# Mutating a minibinder against a DUF4783 protein

The target was a DUF4783 domain-containing protein from Bacteroidota.

Target sequence: MRAIILFFILGMFGQTNAQQTNTQSKTMDLSKLTNKTVKDAIEALQAGDKRWYSFFVENPEMTDDGNSVNFKSFFSKALGTEKFLTIDKVENNGHDVYGNFKAGSWGTFKVFFKFHQNADGKFYKLDIGQASY

Starting binder: MSVEEFLKEAERPFKARIDAMEEMGKTSPEFLELFADEDEENTLEELKENLKYFIGDLRRMNNQWKEPVRELAQQ

Predicted complex (target, then binder):
Amino acid sequence: MRAIILFFILGMFGQTNAQQTNTQSKTMDLSKLTNKTVKDAIEALQAGDKRWYSFFVENPEMTDDGNSVNFKSFFSKALGTEKFLTIDKVENNGHDVYGNFKAGSWGTFKVFFKFHQNADGKFYKLDIGQASY
Amino acid sequence: MSVEEFLKEAERPFKARIDAMEEMGKTSPEFLELFADEDEENTLEELKENLKYFIGDLRRMNNQWKEPVRELAQQ
Repeated sequence: MRAIILFFILGMFGQTNAQQTNTQSKTMDLSKLTNKTVKDAIEALQAGDKRWYSFFVENPEMTDDGNSVNFKSFFSKALGTEKFLTIDKVENNGHDVYGNFKAGSWGTFKVFFKFHQNADGKFYKLDIGQASY
Repeated sequence: MSVEEFLKEAERPFKARIDAMEEMGKTSPEFLELFADEDEENTLEELKENLKYFIGDLRRMNNQWKEPVRELAQQ
């Protein structure tokens, strides 16, 4: 049902063209990721690997553009279908990741992923959203 | 009229639609069922999260159309 709903609603705003051709190699360049735990988590995300969840505490906090969302519910949709096409930069000692992100059939957006790490090395919060840079 | 005033007025119908979707999510179980996972029984809370996921993508699409206008205004 979601694909049908997306199709009807998108027609009301005109087309957001998927202008980006899929020229991505099978091995994406992750060399800008300077925090090892963040890099390992992003590798799992890129592979659609459920190991993604293991980098987080049981019920991590999450925001999407500042709005509270459920982490597991979000990635039940996104994991394996949405991923970075580029990693453009990092900030905050490698905890803040910026890049172009393909959100399924919606298109590609400049986004941030801001990982909040506890003393045990697990992420207890993830803030994501659309970025301007 | 400033560029930001123009963008605010031009996006008003979109924001009204988002507000309506959020309100329907609070008041209409039938509306929420449109966001059900295929072949799954979803809890009410799962349906609400699915709606939030969908709205996030709509908001991001709306922001993308505004960037070219802002770029031209920086000339």

All structures here were predicted, and the binding outcomes were computed from their interfaces rather than measured.

Step 1. Gln64→Asn shortened a residue in the binder's third helix that hydrogen-bonded to the backbone of target Thr108 and rested on target Phe109. Predicted binding was unchanged, so the starting binder remained the parent sequence. The variant could not be placed reliably, leaving its contacts unknown.

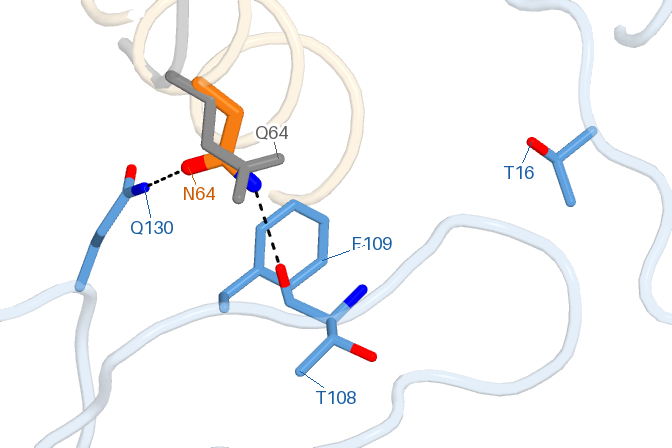
Gln64→Asn near target Thr108, Phe109 and Gln130, with the old side chain gray, the new one orange and target residues blue. The close-ups each come from a single predicted structure, whose polar contacts are dashed; the text counts only contacts that most of the models share.

Step 2. Asn62→Phe put an aromatic ring at a third-helix position with no consistent target contact. The variant came out level in the prediction and was set aside. Its placement was too uncertain to interpret.

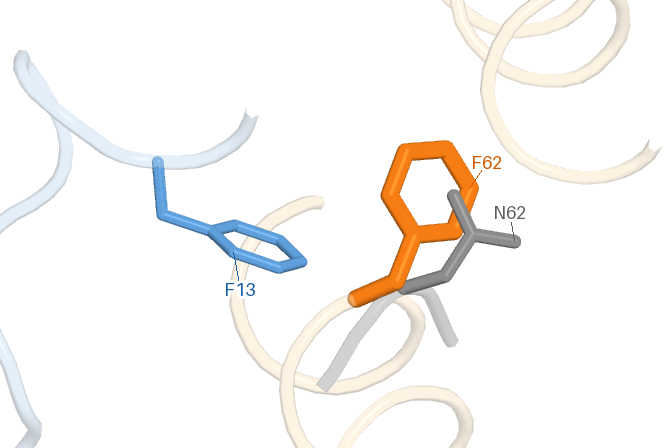
Asn62→Phe near target Phe13.

Step 3. Gly56→Tyr replaced a third-helix glycine that only grazed target Asp64. This design was predicted to bind worse. No reliable pose emerged, but a bulky ring may not fit where the helix passes so close to the target.

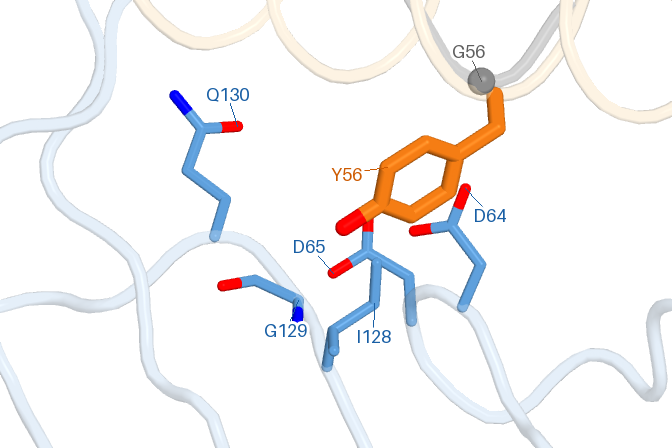
Gly56→Tyr overlaid on the parent's pose, near target Asp64, Asp65 and Gln130.

Step 4. Asp57→Lys reversed a charge on the third helix. The aspartate had leaned on and hydrogen-bonded to target Trp106, close to the negatively charged target Glu82. Predicted affinity increased greatly, and this became the parent sequence. Lys57 formed a salt bridge with Glu82 and lay against target Ala103 and Trp106. Turning repulsion into attraction probably outweighed losses elsewhere, including the salt bridge from binder Asp37 to target Arg2.

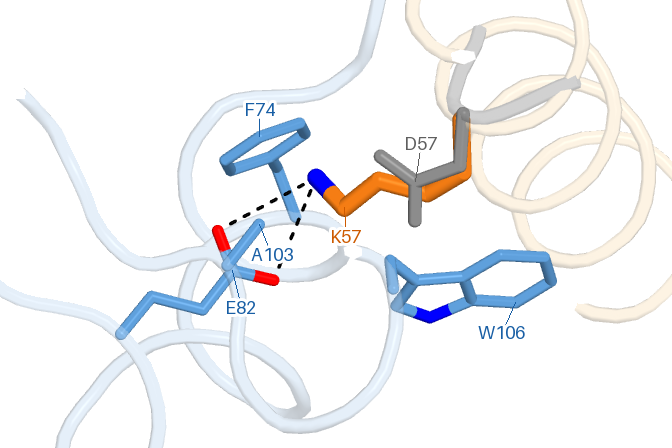
Asp57→Lys among target Phe74, Glu82, Ala103 and Trp106.

Step 5. Arg17→Glu reversed a charge on the first helix, where the arginine touched target Met12. Predicted binding held steady, and the mutation was not kept. Glu17 only brushed target Phe8, suggesting that the old contact had contributed little.

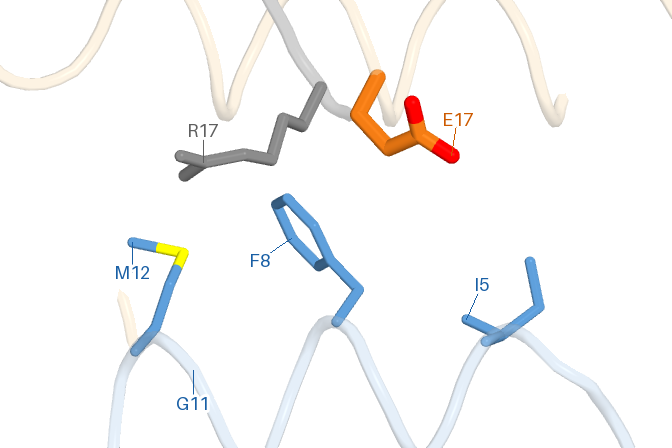
Arg17→Glu near target Phe8 and Met12.

Step 6. Arg60→Gln neutralized a third-helix residue that formed salt bridges with target Asp64 and Asp65 and lay against target Phe109, Gly129 and Gln130. The variant was predicted to bind more weakly. Gln60 hydrogen-bonded to the same aspartates, and the binder shifted. With nothing else changed, neutral hydrogen bonds probably could not make up for the lost charge pairing.

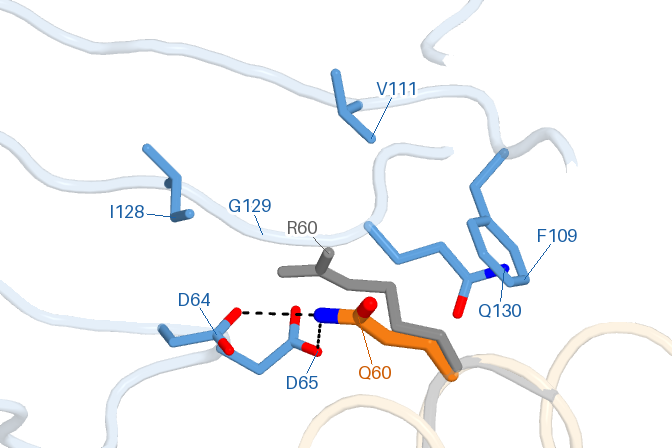
Arg60→Gln near target Asp64, Asp65, Phe109 and Gln130.

Step 7. Leu34→Gln, at a second-helix residue touching target Ile4, was combined with Arg60→Gln, which again removed the charge facing the target's aspartates. The pair came out far behind in the prediction. It had no dependable pose, but the steeper drop than in step 6 suggested an added cost from losing the hydrophobic leucine.

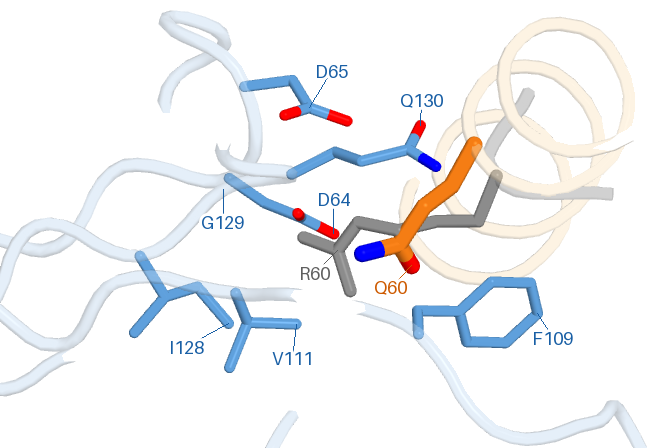
Arg60→Gln from the double mutant, overlaid on the parent's pose near target Asp64, Asp65 and Phe109.

Step 8. Leu58→Phe enlarged a third-helix residue resting on target Met12. Predicted affinity stayed about the same, and the parent sequence was retained. Phe58 skimmed target Trp106, while binder Arg59 gained a salt bridge with target Asp65, apparently without net benefit.

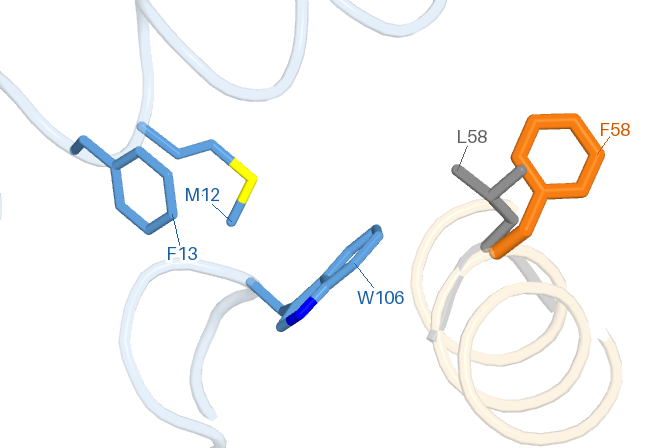
Leu58→Phe near target Met12, Phe13 and Trp106.

Step 9. Asn62→Phe was tried on the parent sequence carrying Lys57, in which Asn62 touched target Phe13. Predicted binding was improved, and the mutation was carried forward. Phe62 also contacted Phe13, although binder Asn63 lost its hydrogen bond to target Gln130. A ring probably suited this aromatic neighbor better than an amide did. The contrast with step 2 suggested that the benefit depended on how the binder sat once Lys57 was present.

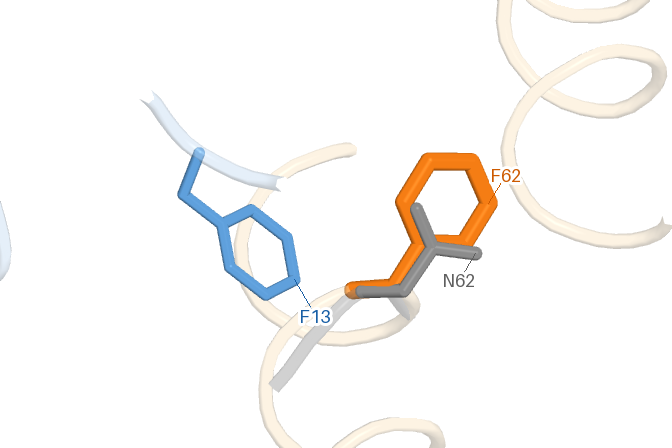
Asn62→Phe beside target Phe13.

Step 10. Gln64→Asn returned, with the glutamine still contacting the target's Thr108 backbone and Phe109. Predicted binding was unchanged, and glutamine stayed. Asn64 preserved those contacts, and both it and binder Asn63 hydrogen-bonded to target Gln130. Either amide length seemed adequate.

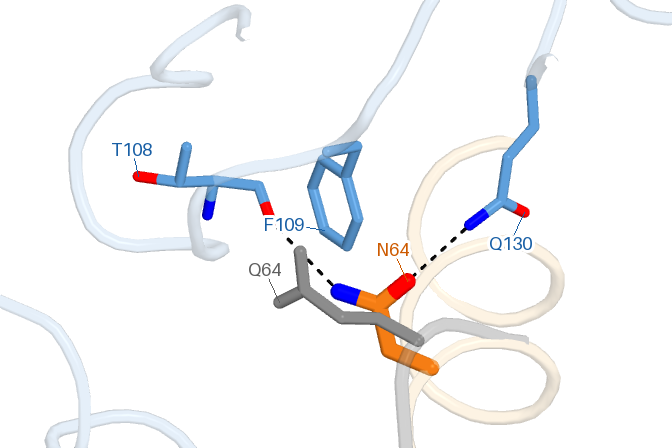
Gln64→Asn near target Thr108, Phe109 and Gln130.

Step 11. Pro13→Arg and Arg17→Met changed the first helix together. Pro13 had no lasting target contact, while Arg17 touched target Met12. The design was predicted to bind more tightly and became the parent sequence. Neither new residue steadily touched the target, but binder Asn63 and Arg60 regained hydrogen bonds with target Gln130. Removing a proline may have steadied the helix, though neither mutation could be credited separately.

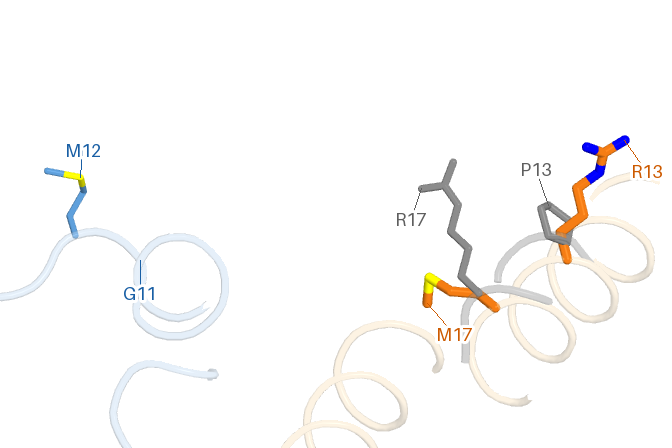
Pro13→Arg and Arg17→Met, with target Gly11 and Met12.

Step 12. Glu33→Gln altered a second-helix residue that grazed target Arg2, and Met61→Val shortened a third-helix residue lying on target Trp106 and Phe109. The pair tied with the parent sequence in the prediction and was dropped. Gln33 brushed target Met1, while Val61 met target Phe13 and Phe109, perhaps trading one hydrophobic contact for another.

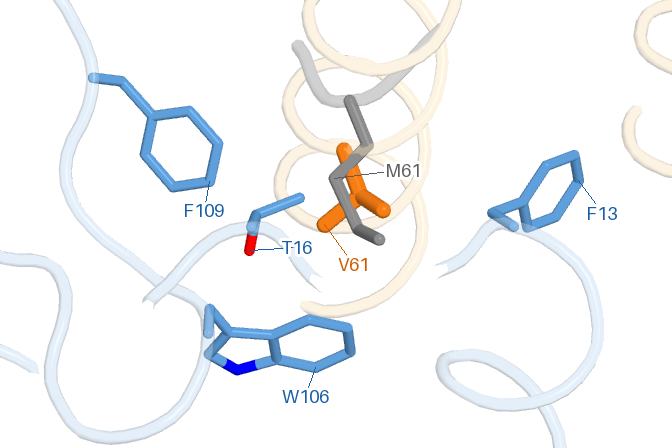
Met61→Val among target Phe13, Trp106 and Phe109.

Step 13. Glu33→Ala trimmed the residue near target Arg2, alongside Leu44→Glu at a third-helix position with no regular target contact. Predicted affinity was essentially unchanged, and neither was kept. The new residues did not engage the target, which probably explained the tolerance.

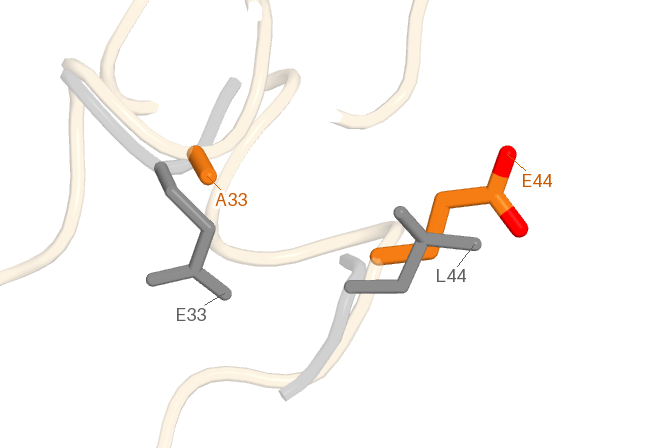
Glu33→Ala and Leu44→Glu, with no target residue close enough to show.

Step 14. Arg60→Ser removed the long side chain that paired with target Asp64 and Asp65 and reached target Phe109, Gly129 and Gln130. Predicted binding was reduced. Ser60 retained only the Phe109 contact, and binder Asn63 lost its hydrogen bond to Gln130. Losing both charge and bulk probably outweighed new first-helix contacts with target Met12.

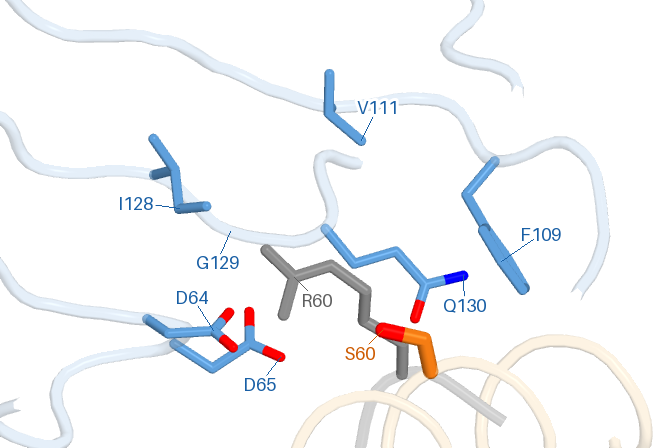
Arg60→Ser near target Asp64, Asp65, Phe109 and Gln130.

Step 15. Arg60→Leu replaced the same salt-bridging arginine, while Gln64→Lys changed the residue contacting target Thr108 and Phe109. The variant came out even in the prediction and was not adopted. In a shifted pose, Leu60 lay against target Phe109 and Gln130, and Lys64 kept the glutamine's contacts. Leucine's hydrophobic bulk or lysine's charge may have offset the missing salt bridges, but their effects were not separated.

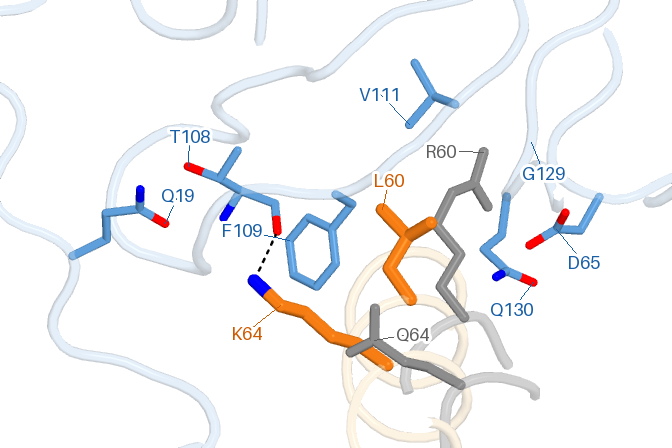
Arg60→Leu and Gln64→Lys near target Asp65, Thr108, Phe109 and Gln130.

Step 16. Lys52→Gly and Gln64→Phe replaced third-helix residues that hydrogen-bonded to the target backbone, at Ser68 and Thr108 respectively, and touched target Val69 and Phe109. Predicted affinity decreased sharply. Gly52 made no steady contact, Phe64 kept only Phe109, and the binder moved, separating its Glu49 from target Asn70. Lost hydrogen bonds and glycine's tendency to loosen helices were plausible causes, though neither mutation was tested alone.

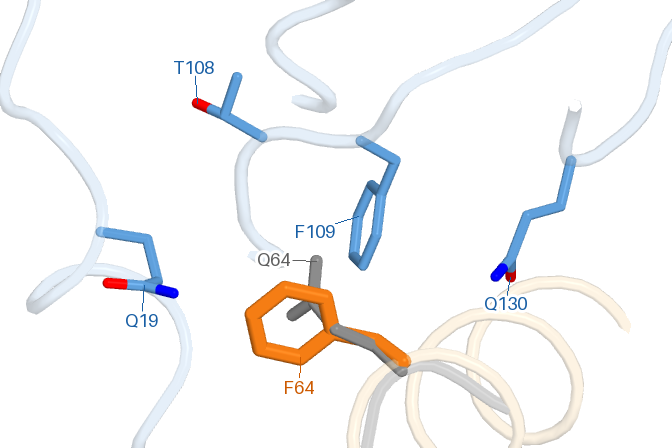
Gln64→Phe near target Thr108, Phe109 and Gln130, with the parent overlaid on the new pose.

Step 17. Phe35→Ser changed a second-helix residue that had no steady target contact in this parent sequence, and Phe54→Arg changed a third-helix residue nestled against target Ile5 and Trp106. The combination was predicted to bind worse. Arg54 kept only Trp106, the pose shifted, and binder Asp37 and Asn50 lost their polar contacts with target Lys77. A charge may have suited the hydrophobic patch poorly, or Phe35 may have supported the binder's fold.

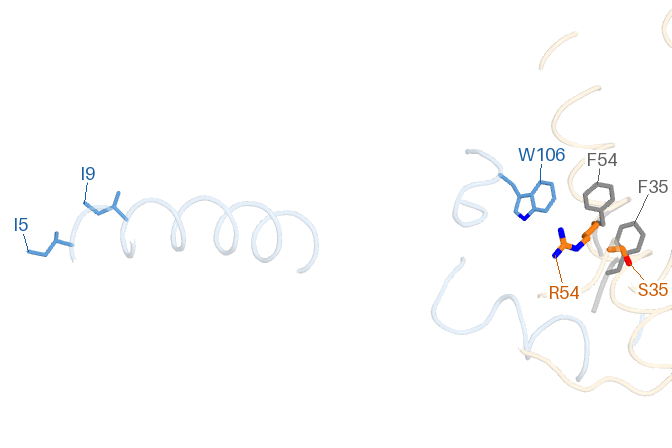
Phe35→Ser and Phe54→Arg, with target Ile5, Ile9 and Trp106.

The best design was the parent sequence from step 11, carrying Pro13→Arg, Arg17→Met, Asp57→Lys and Asn62→Phe. It was predicted to bind far better than the starting binder, with a confidently modelled interface.

Final binder: MSVEEFLKEAERRFKAMIDAMEEMGKTSPEFLELFADEDEENTLEELKENLKYFIGKLRRMFNQWKEPVRELAQQ

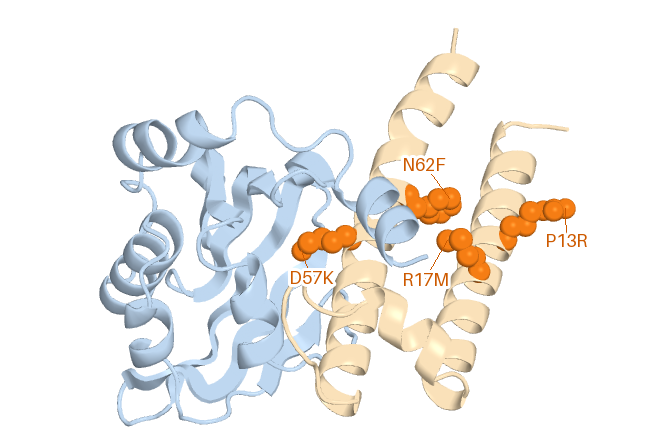
The final complex, with the target pale blue, the binder pale orange and side chains that differ from the start as orange spheres.

Against this target, the predictions favored an interface carried by the binder's third helix. The clearest preference was a positive side chain at binder position 57, facing target Glu82. At position 60, arginine suited target Asp64 and Asp65 better than glutamine or serine, although leucine was tolerated alongside Lys64. Phenylalanine at 62 helped once Lys57 was present, and position 64 accepted hydrogen-bond donors that reached the target's Thr108 backbone. In the first helix, Arg13 and Met17 were favored as a pair.

The best model also placed hydrophobic binder residues Phe54 and Met61 against target Trp106, while binder Asp37, Glu49, Asn50, Lys52 and Tyr53 supplied polar contacts. The predictions argued against a negative charge at 57 and a bulky residue at 56. With less certainty, because the mutations came in pairs, they also disfavored polar replacements at 34, 35 and 54, glycine at 52 and phenylalanine at 64.